Client: I'm designing against a cupin type-2 domain-containing protein from Alteromonadales, with this sequence: MKNLPINYVLGKKIRLNKLVAALTLTAIVTSTLPVNAADKPTQLTSSIVSQKDAHITHYVGADFYTYYHGDTQLTKGAITGVAVIKPNNEVHPAHQHPDEEYLMILEGSGTWTLNGKSQPAHTGDILFAAPNDVHGIYNNGDVPLKFVVVRYQAK

My starting design is an 86-residue minibinder: GRDRDRDEDEEERKMRKKLRRVLENLKEELEELIKKFRKNPDEKTKREGKRLMREMQQIADALDDDDADEIAEKIKKKLKKYGILD

This is the structural model for those sequences.
């Protein structure tokens, strides 16, 4: 039996085996592209996208508006969008990925979690998650929590 | 080759060290939350405790070692004891 050798990236094994539980809970703000979309990287070009033209993905307790998803000249796997989380949505486990990620609160309030530390989140706040930071956000308020998501990896 | 294998092992070691730090931070947060809940039980604090415990369990599962499991189980028992978890 060839268990995953430690050298095959405990982090990757962790993401695969433990991600099952995380995916049921953290997919709200970190949705991934469908597998068939990965056949050829989408090369983003200069453009302007209005919210009405964003692709909407519906999750339990949240919606994600994808403005951009694809490679850029300097990055790969870039995602730019807006998330809207319903009030008192109980589940938002923090997660990690190799992407750098910025989140900026547009409306409402909530609680950040960053590397196991919690902090209140208010309109105008920005969270920066370095690669593999464990991060998340929860709407503990009574109005929708709306925030910008920008994430990418370097090429 | 071997240089790539060494780099991947070092990346794994750094990741495990980071996750252990995250686990300790969550332990501290949950212990403070338990103290807060005991002084003033409210539903927002209860929901926050449930959320943090789920995160702690995910980190412990990712670490997959006896020490991490023990930390998570001890905190979970405290949360049940004080009515934050069922």
């Amino acid at each position: 039996m060839k268990n995953l050798p430690i050298n095959y990236v405990l982090g990757k094994k962790i993401r695969l085996n433990k991600l099952v539980a995380a995916l049921t809970l953290t997919a709200i703000v970190t949705s991934t592209l469908p597998v068939n979309a990965a056949d050829k990287p989408t090369q983003l070009t200069s453009s302007i996208v209005s919210q009405k033209d964003a692709h909407i993905t519906h999750y339990v307790g949240a919606d994600f508006y994808t403005y951009y998803h694809g490679d850029t000249q300097l990055t790969k796997g870039a995602i730019t969008g807006v998330a809207v989380i319903k009030p008192n949505n109980e589940v938002h486990p923090a997660h990690q990925h190799p992407d750098e990620e910025y989140l900026m609160i547009l409306e409402g309030s909530g609680t950040w979690t960053l590397n196991g530390k919690s902090q209140p989140a208010h309109t105008g706040d920005i969270l920066f998650a370095a690669p593999n930071d464990v991060h998340g956000i929860y709407n503990n308020g009574d109005v929708p929590l709306k925030f910008v998501v920008v994430r990418y990896q370097a090429k | 080759g071997r240089d790539r294998d060494r780099d991947e092992d070092e990346e794994e070691r750094k990741m495990r060290k980071k996750l252990r730090r995250v686990l300790e931070n969550l332990k501290e947060e949950l212990e403070e939350l338990i103290k807060k809940f005991r002084k003033n039980p409210d539903e927002k604090t209860k929901r926050e405790g449930k959320r943090l415990m789920r995160e702690m369990q995910q980190i412990a599962d990712a670490l997959d070692d006896d020490d991490a499991d023990e930390i998570a189980e001890k905190i979970k028992k405290k949360l049940k004891k004080y009515g934050i978890l069922d």

How does it sit?

Consultant: Two helices meet the target's strands and loops. On binder helix 1, M15 and K18 lie against target N132, and K18 forms a salt bridge with target D133. Binder V22, N25, L26 and E29 follow target N115, G116 and K117, with N25 hydrogen-bonding to the N115 backbone. On helix 2, R47 and R51 hydrogen-bond to target N88 and T113, E55 meets target A94, and I59 joins V22 against target V134. All structures and outcomes here are computed, not measured, with each mutation's effect inferred from a modelled interface.

Client: What's the binding verdict on the first trial, N25V with E55P?

Consultant: Unfavorable: weaker binding is predicted, and no reliable pose emerges. Valine cannot make binder N25's side-chain hydrogen bond to the target backbone, and proline is liable to disrupt helix 2. Either could be responsible.

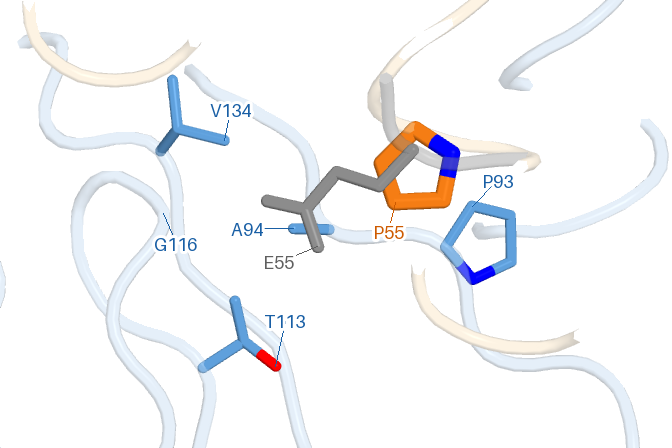
E55P laid onto the earlier pose near target P93 and A94, with the old side chain gray, the new one orange and target residues blue. Dashes in these pictures mark polar contacts in a single prediction; the text goes by what most predictions agree on, which may be fewer bonds.

Client: Are K18H and R54W expected to increase affinity?

Consultant: No, a decrease is expected, again with an uncertain pose. Histidine is shorter than lysine and mostly neutral, so it probably forfeits the salt bridge to target D133. Tryptophan also adds bulk on helix 2, where R54 only grazes target E90.

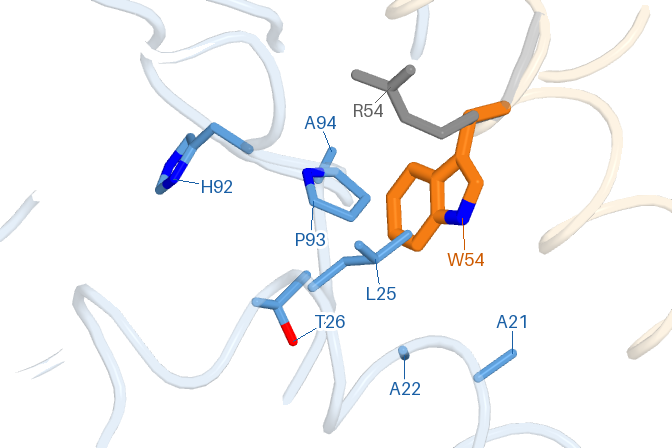
R54W laid onto the earlier pose near target H92, P93 and A94.

Client: If the binder carried E8Y and Q58M, would it bind more strongly?

Consultant: No, predicted binding stays about the same, so the starting design remains the running best. Binder Y8 reaches target K13, M58 rests on target P93, and binder K44 meets target N140. These added contacts bring no evident gain.

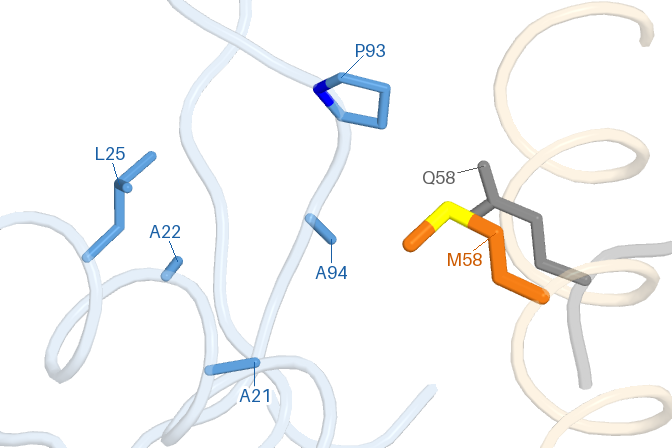
Q58M near target P93 and A94.

Client: In short, what is the expected effect of E8I with L19Y?

Consultant: They are expected to diminish binding greatly, leaving no dependable pose. Binder E8 has no lasting target contact, while L19 brushes target I14, Q96 and V134. Tyrosine may crowd that space, though its effect isn't isolated.

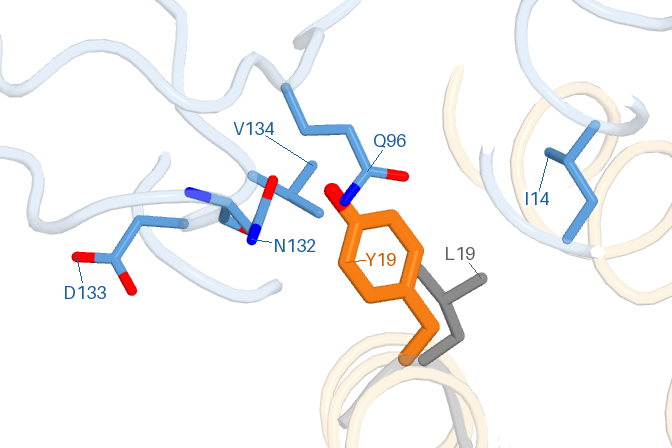
L19Y laid onto the earlier pose near target I14, Q96 and V134.

Client: Is M15D with E55D expected to enhance or reduce affinity?

Consultant: It is expected to enhance it greatly, and becomes the running best. Binder D15 trades methionine's packing on target N132 for a hydrogen bond to target Q96, plausibly suiting this polar patch. The shorter D55 only skims target P93, A94 and T113. The pose shifts: binder K18 bonds to the target P131 backbone and R54 settles on P93, while K18's packing on D133 and R51's bond to T113 go. Neither mutation can take sole credit.

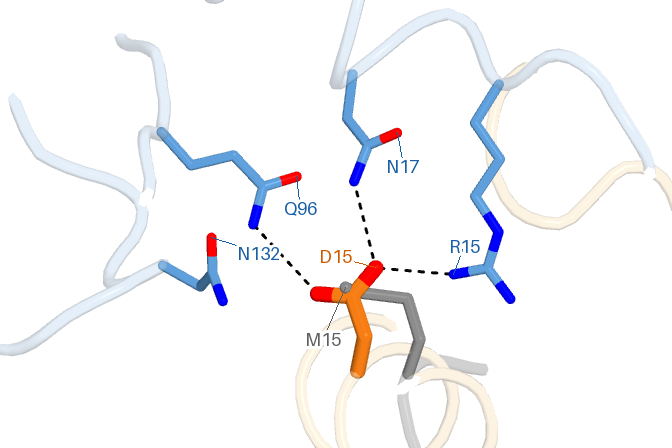
M15D near target Q96 and N132.

Client: Is the Q58A and D69N variant a stronger or weaker binder than the running best?

Consultant: A stronger one, by prediction, so both mutations carry forward. Alanine gives up binder Q58's faint contact with target P93 and A94, and position 69, on helix 3, has no steady contact either way. The pose shifts, but the contacts don't explain the gain.

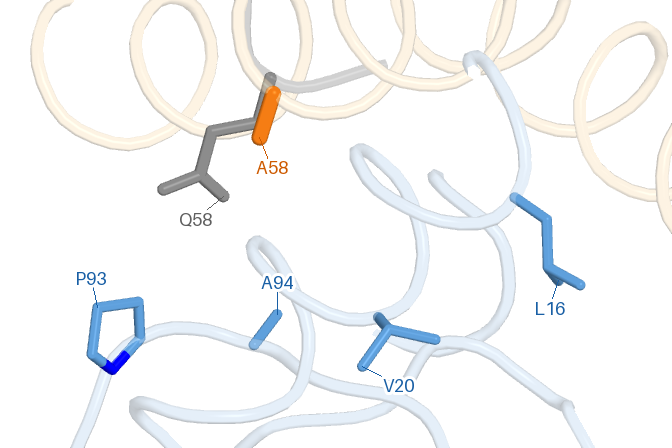
Q58A near target P93 and A94.

Client: What's the verdict on N25F with L26R?

Consultant: Very unfavorable: far weaker predicted binding, with no trustworthy pose. Phenylalanine cannot keep binder N25's bond to the target N115 backbone, and arginine puts a charge where L26 lies against target G116. Both changes could spoil a close fit to this loop.

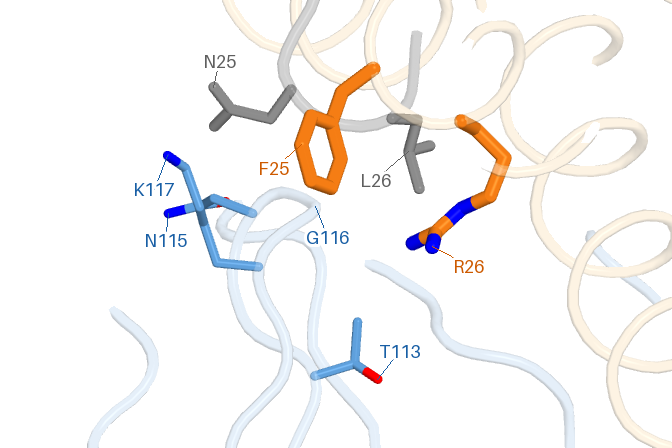
N25F and L26R near target N115, G116 and K117.

Client: Are L26M and E29N expected to increase affinity?

Consultant: Yes, an increase is expected, making this the running best. Binder M26 keeps leucine's contact with target G116. Where E29 leaned on target K117, N29 hydrogen-bonds to the G116 backbone and to S118. Its amide can both donate and accept, which probably suits these partners. The pair comes out ahead despite losing bonds from binder D15 to target N132 and from binder K18 to the target P131 backbone.

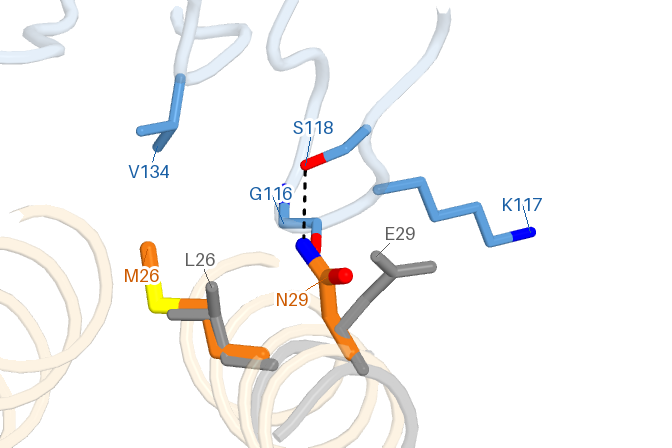
E29N and L26M near target G116, K117 and S118.

Client: If the binder carried K44W and D55T, would binding get stronger?

Consultant: No, it is predicted to weaken instead. Binder W44 presses on target N140, which lysine hardly reached, while T55 only brushes target A94. The pose moves and binder R54 leaves target P93, a loss that may outweigh the new contact.

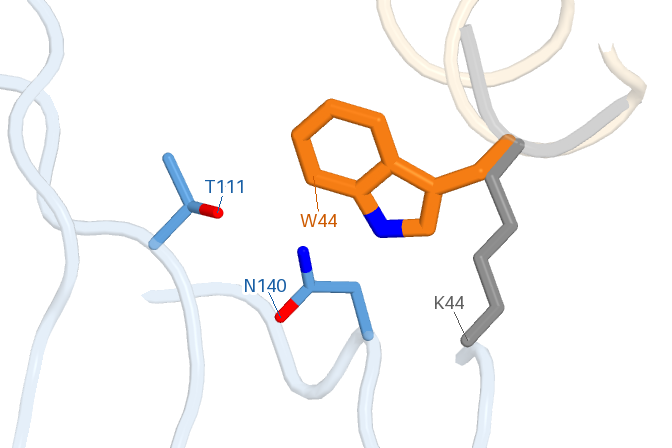
K44W near target T111 and N140, with the old binder laid onto the new pose.

Client: Briefly, what should I expect from K18R with M26I?

Consultant: Sharply diminished binding is expected. Binder R18 still meets target N132 but lacks the D133 salt bridge, and I26 scarcely reaches target G116. In the shifted pose, binder N29 loses its bond to target S118. New bonds from binder R51 to target T113 and S118, and from D55 to the target A94 backbone, apparently don't compensate.

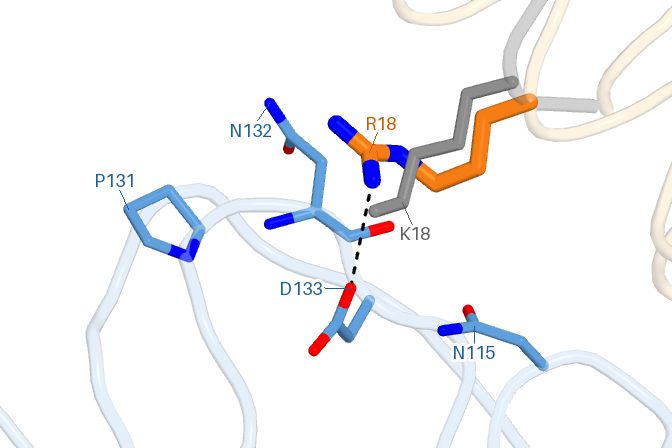
K18R near target N132 and D133.

Client: Would K18S with R51F be affinity-enhancing or affinity-reducing?

Consultant: Reducing, in the prediction. Serine seems too short for binder position 18, which loses its target contacts. On helix 2, F51 keeps target Y138 and adds N88, N89, E90 and N140, while binder R47 gains contacts with N88 and N140. However, the shifted pose takes binder R54 off target P93. Broader packing here doesn't appear to cover the losses.

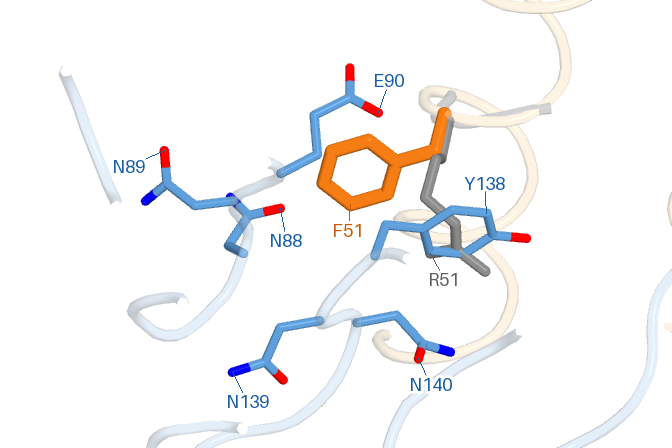
R51F near target N88, E90, Y138 and N140, with the old binder laid onto the new pose.

Client: Which describes R51Q with R54L: stronger than the running best, or weaker?

Consultant: Much weaker, as modelled. Binder Q51 still lies on target Y138, but L54 loses arginine's salt bridge to target E90 and most of its contact with P93. The pose shifts, drawing binder D55 to target P93 and A94 and binder K18 away from target N132. The lost charge pair is a plausible cause, though two arginines go at once.

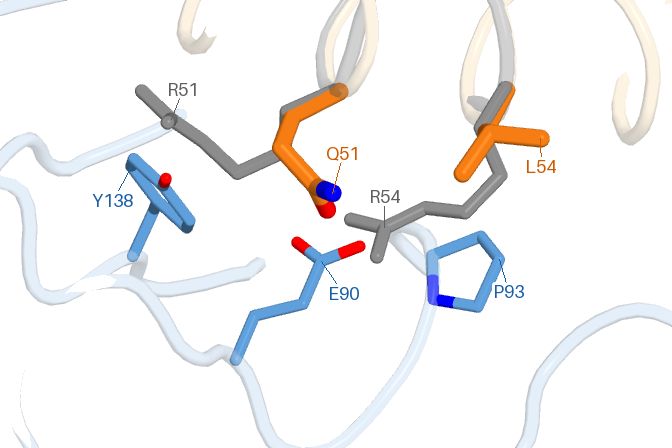
R51Q and R54L near target E90, P93 and Y138, with the old binder laid onto the new pose.

Client: What's the binding verdict on N29E with K74D?

Consultant: Unfavorable: the prediction is weaker binding. Binder E29 returns to target K117, giving up the bonds to G116 and S118. Position 74, on helix 3, stays clear of the target. As the pose shifts, binder K18 regains the target P131 backbone and K44 meets target N140, evidently without making up the difference.

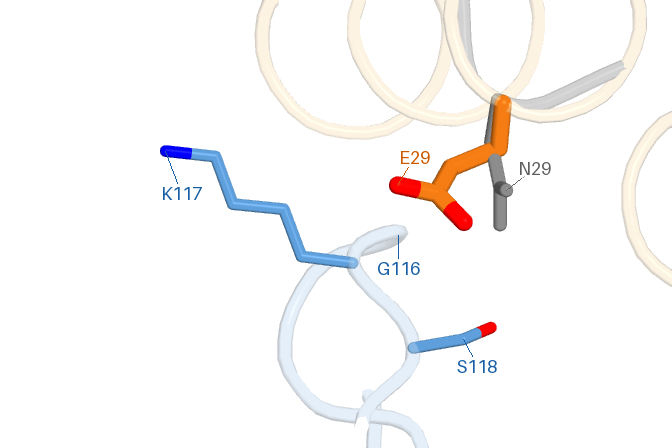
N29E near target G116, K117 and S118, with the old binder laid onto the new pose.

Client: Is N29E expected to increase affinity when paired with R47K?

Consultant: No, a decrease is expected. Binder E29 manages a bond to target S118 in this shifted pose, but none to the G116 backbone, and K47 loses arginine's slight contact with target N88. Both N29E variants fall behind despite different partner mutations, suggesting that asparagine's backbone bond matters.

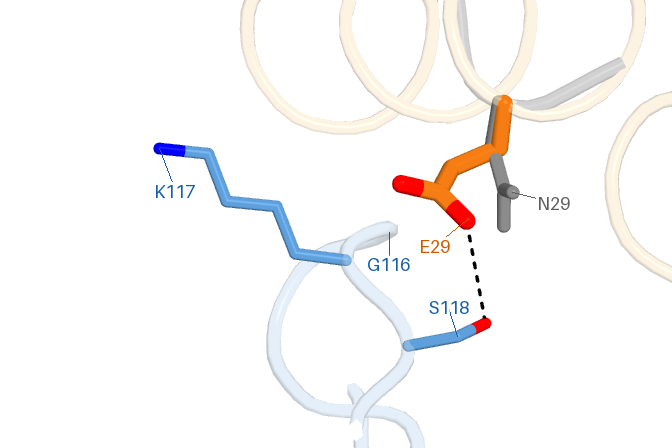
N29E near target G116 and S118, with the old binder laid onto the new pose.

Client: Would binding strengthen with N29S and D55F?

Consultant: No, it is predicted to weaken greatly, and the pose becomes unreliable. Serine may be too short to bridge target G116 and S118, while phenylalanine puts a large ring where binder D55 just skims target P93 and A94. Their effects can't be separated.

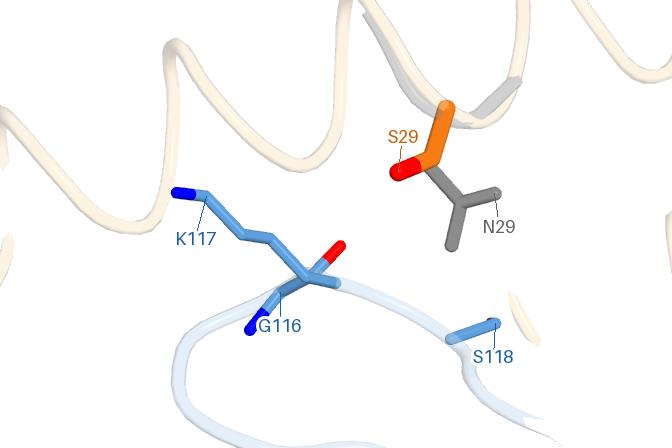
N29S laid onto the earlier pose near target G116, K117 and S118.

Client: What is the expected effect of K18R with M26F?

Consultant: Essentially no effect on binding is expected, so the running best stands. The pose shifts, and binder R18 swaps the target D133 salt bridge for bonds to Q96 and the N132 backbone. Binder F26 covers target T113 as well as G116. Since K18R also accompanied M26I, that earlier drop probably owes much to isoleucine, whose branching near the backbone may fit poorly.

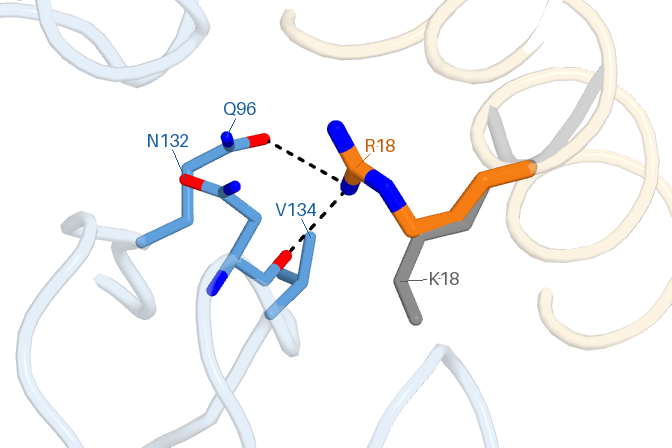
K18R near target Q96 and N132, with the old binder laid onto the new pose.

Client: Which design is best overall?

Consultant: The one carrying M15D, L26M, E29N, E55D, Q58A and D69N. It has a confidently modelled interface and is predicted to bind far better than the start: GRDRDRDEDEEERKDRKKLRRVLENMKENLEELIKKFRKNPDEKTKREGKRLMRDMQAIADALDDDDANEIAEKIKKKLKKYGILD

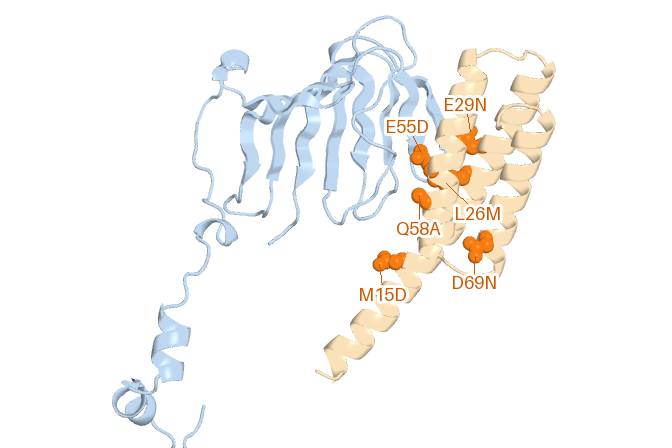
The whole final complex, with the target pale blue, the binder pale orange and side chains that differ from the start as orange spheres.

Client: What does this target want from a binder?

Consultant: On binder helix 1, the predictions favor a long, positive side chain at 18 beside target N132 and D133, and asparagines at 25 and 29 bonding to the target's N115 and G116 backbone, with N29 also reaching S118. Position 26 suits methionine, or perhaps phenylalanine, against target G116. On helix 2, they favor keeping R51 on target Y138 and R54 at target E90 and P93. Binder V22 and I59, never varied, supply nonpolar packing on target V134. Aspartates at 15 and 55, then A58 with N69, help as pairs, although none is a main contact in the final model.

The predictions argue against histidine or serine at binder position 18, tyrosine at 19, nonpolar residues at 25 or 54, isoleucine or arginine at 26, glutamate or serine at 29, and proline, threonine or phenylalanine at 55. Each was tried alongside another mutation, so these warnings are inferences. Overall, the predictions favor preserving well-placed polar contacts over simply adding bulk.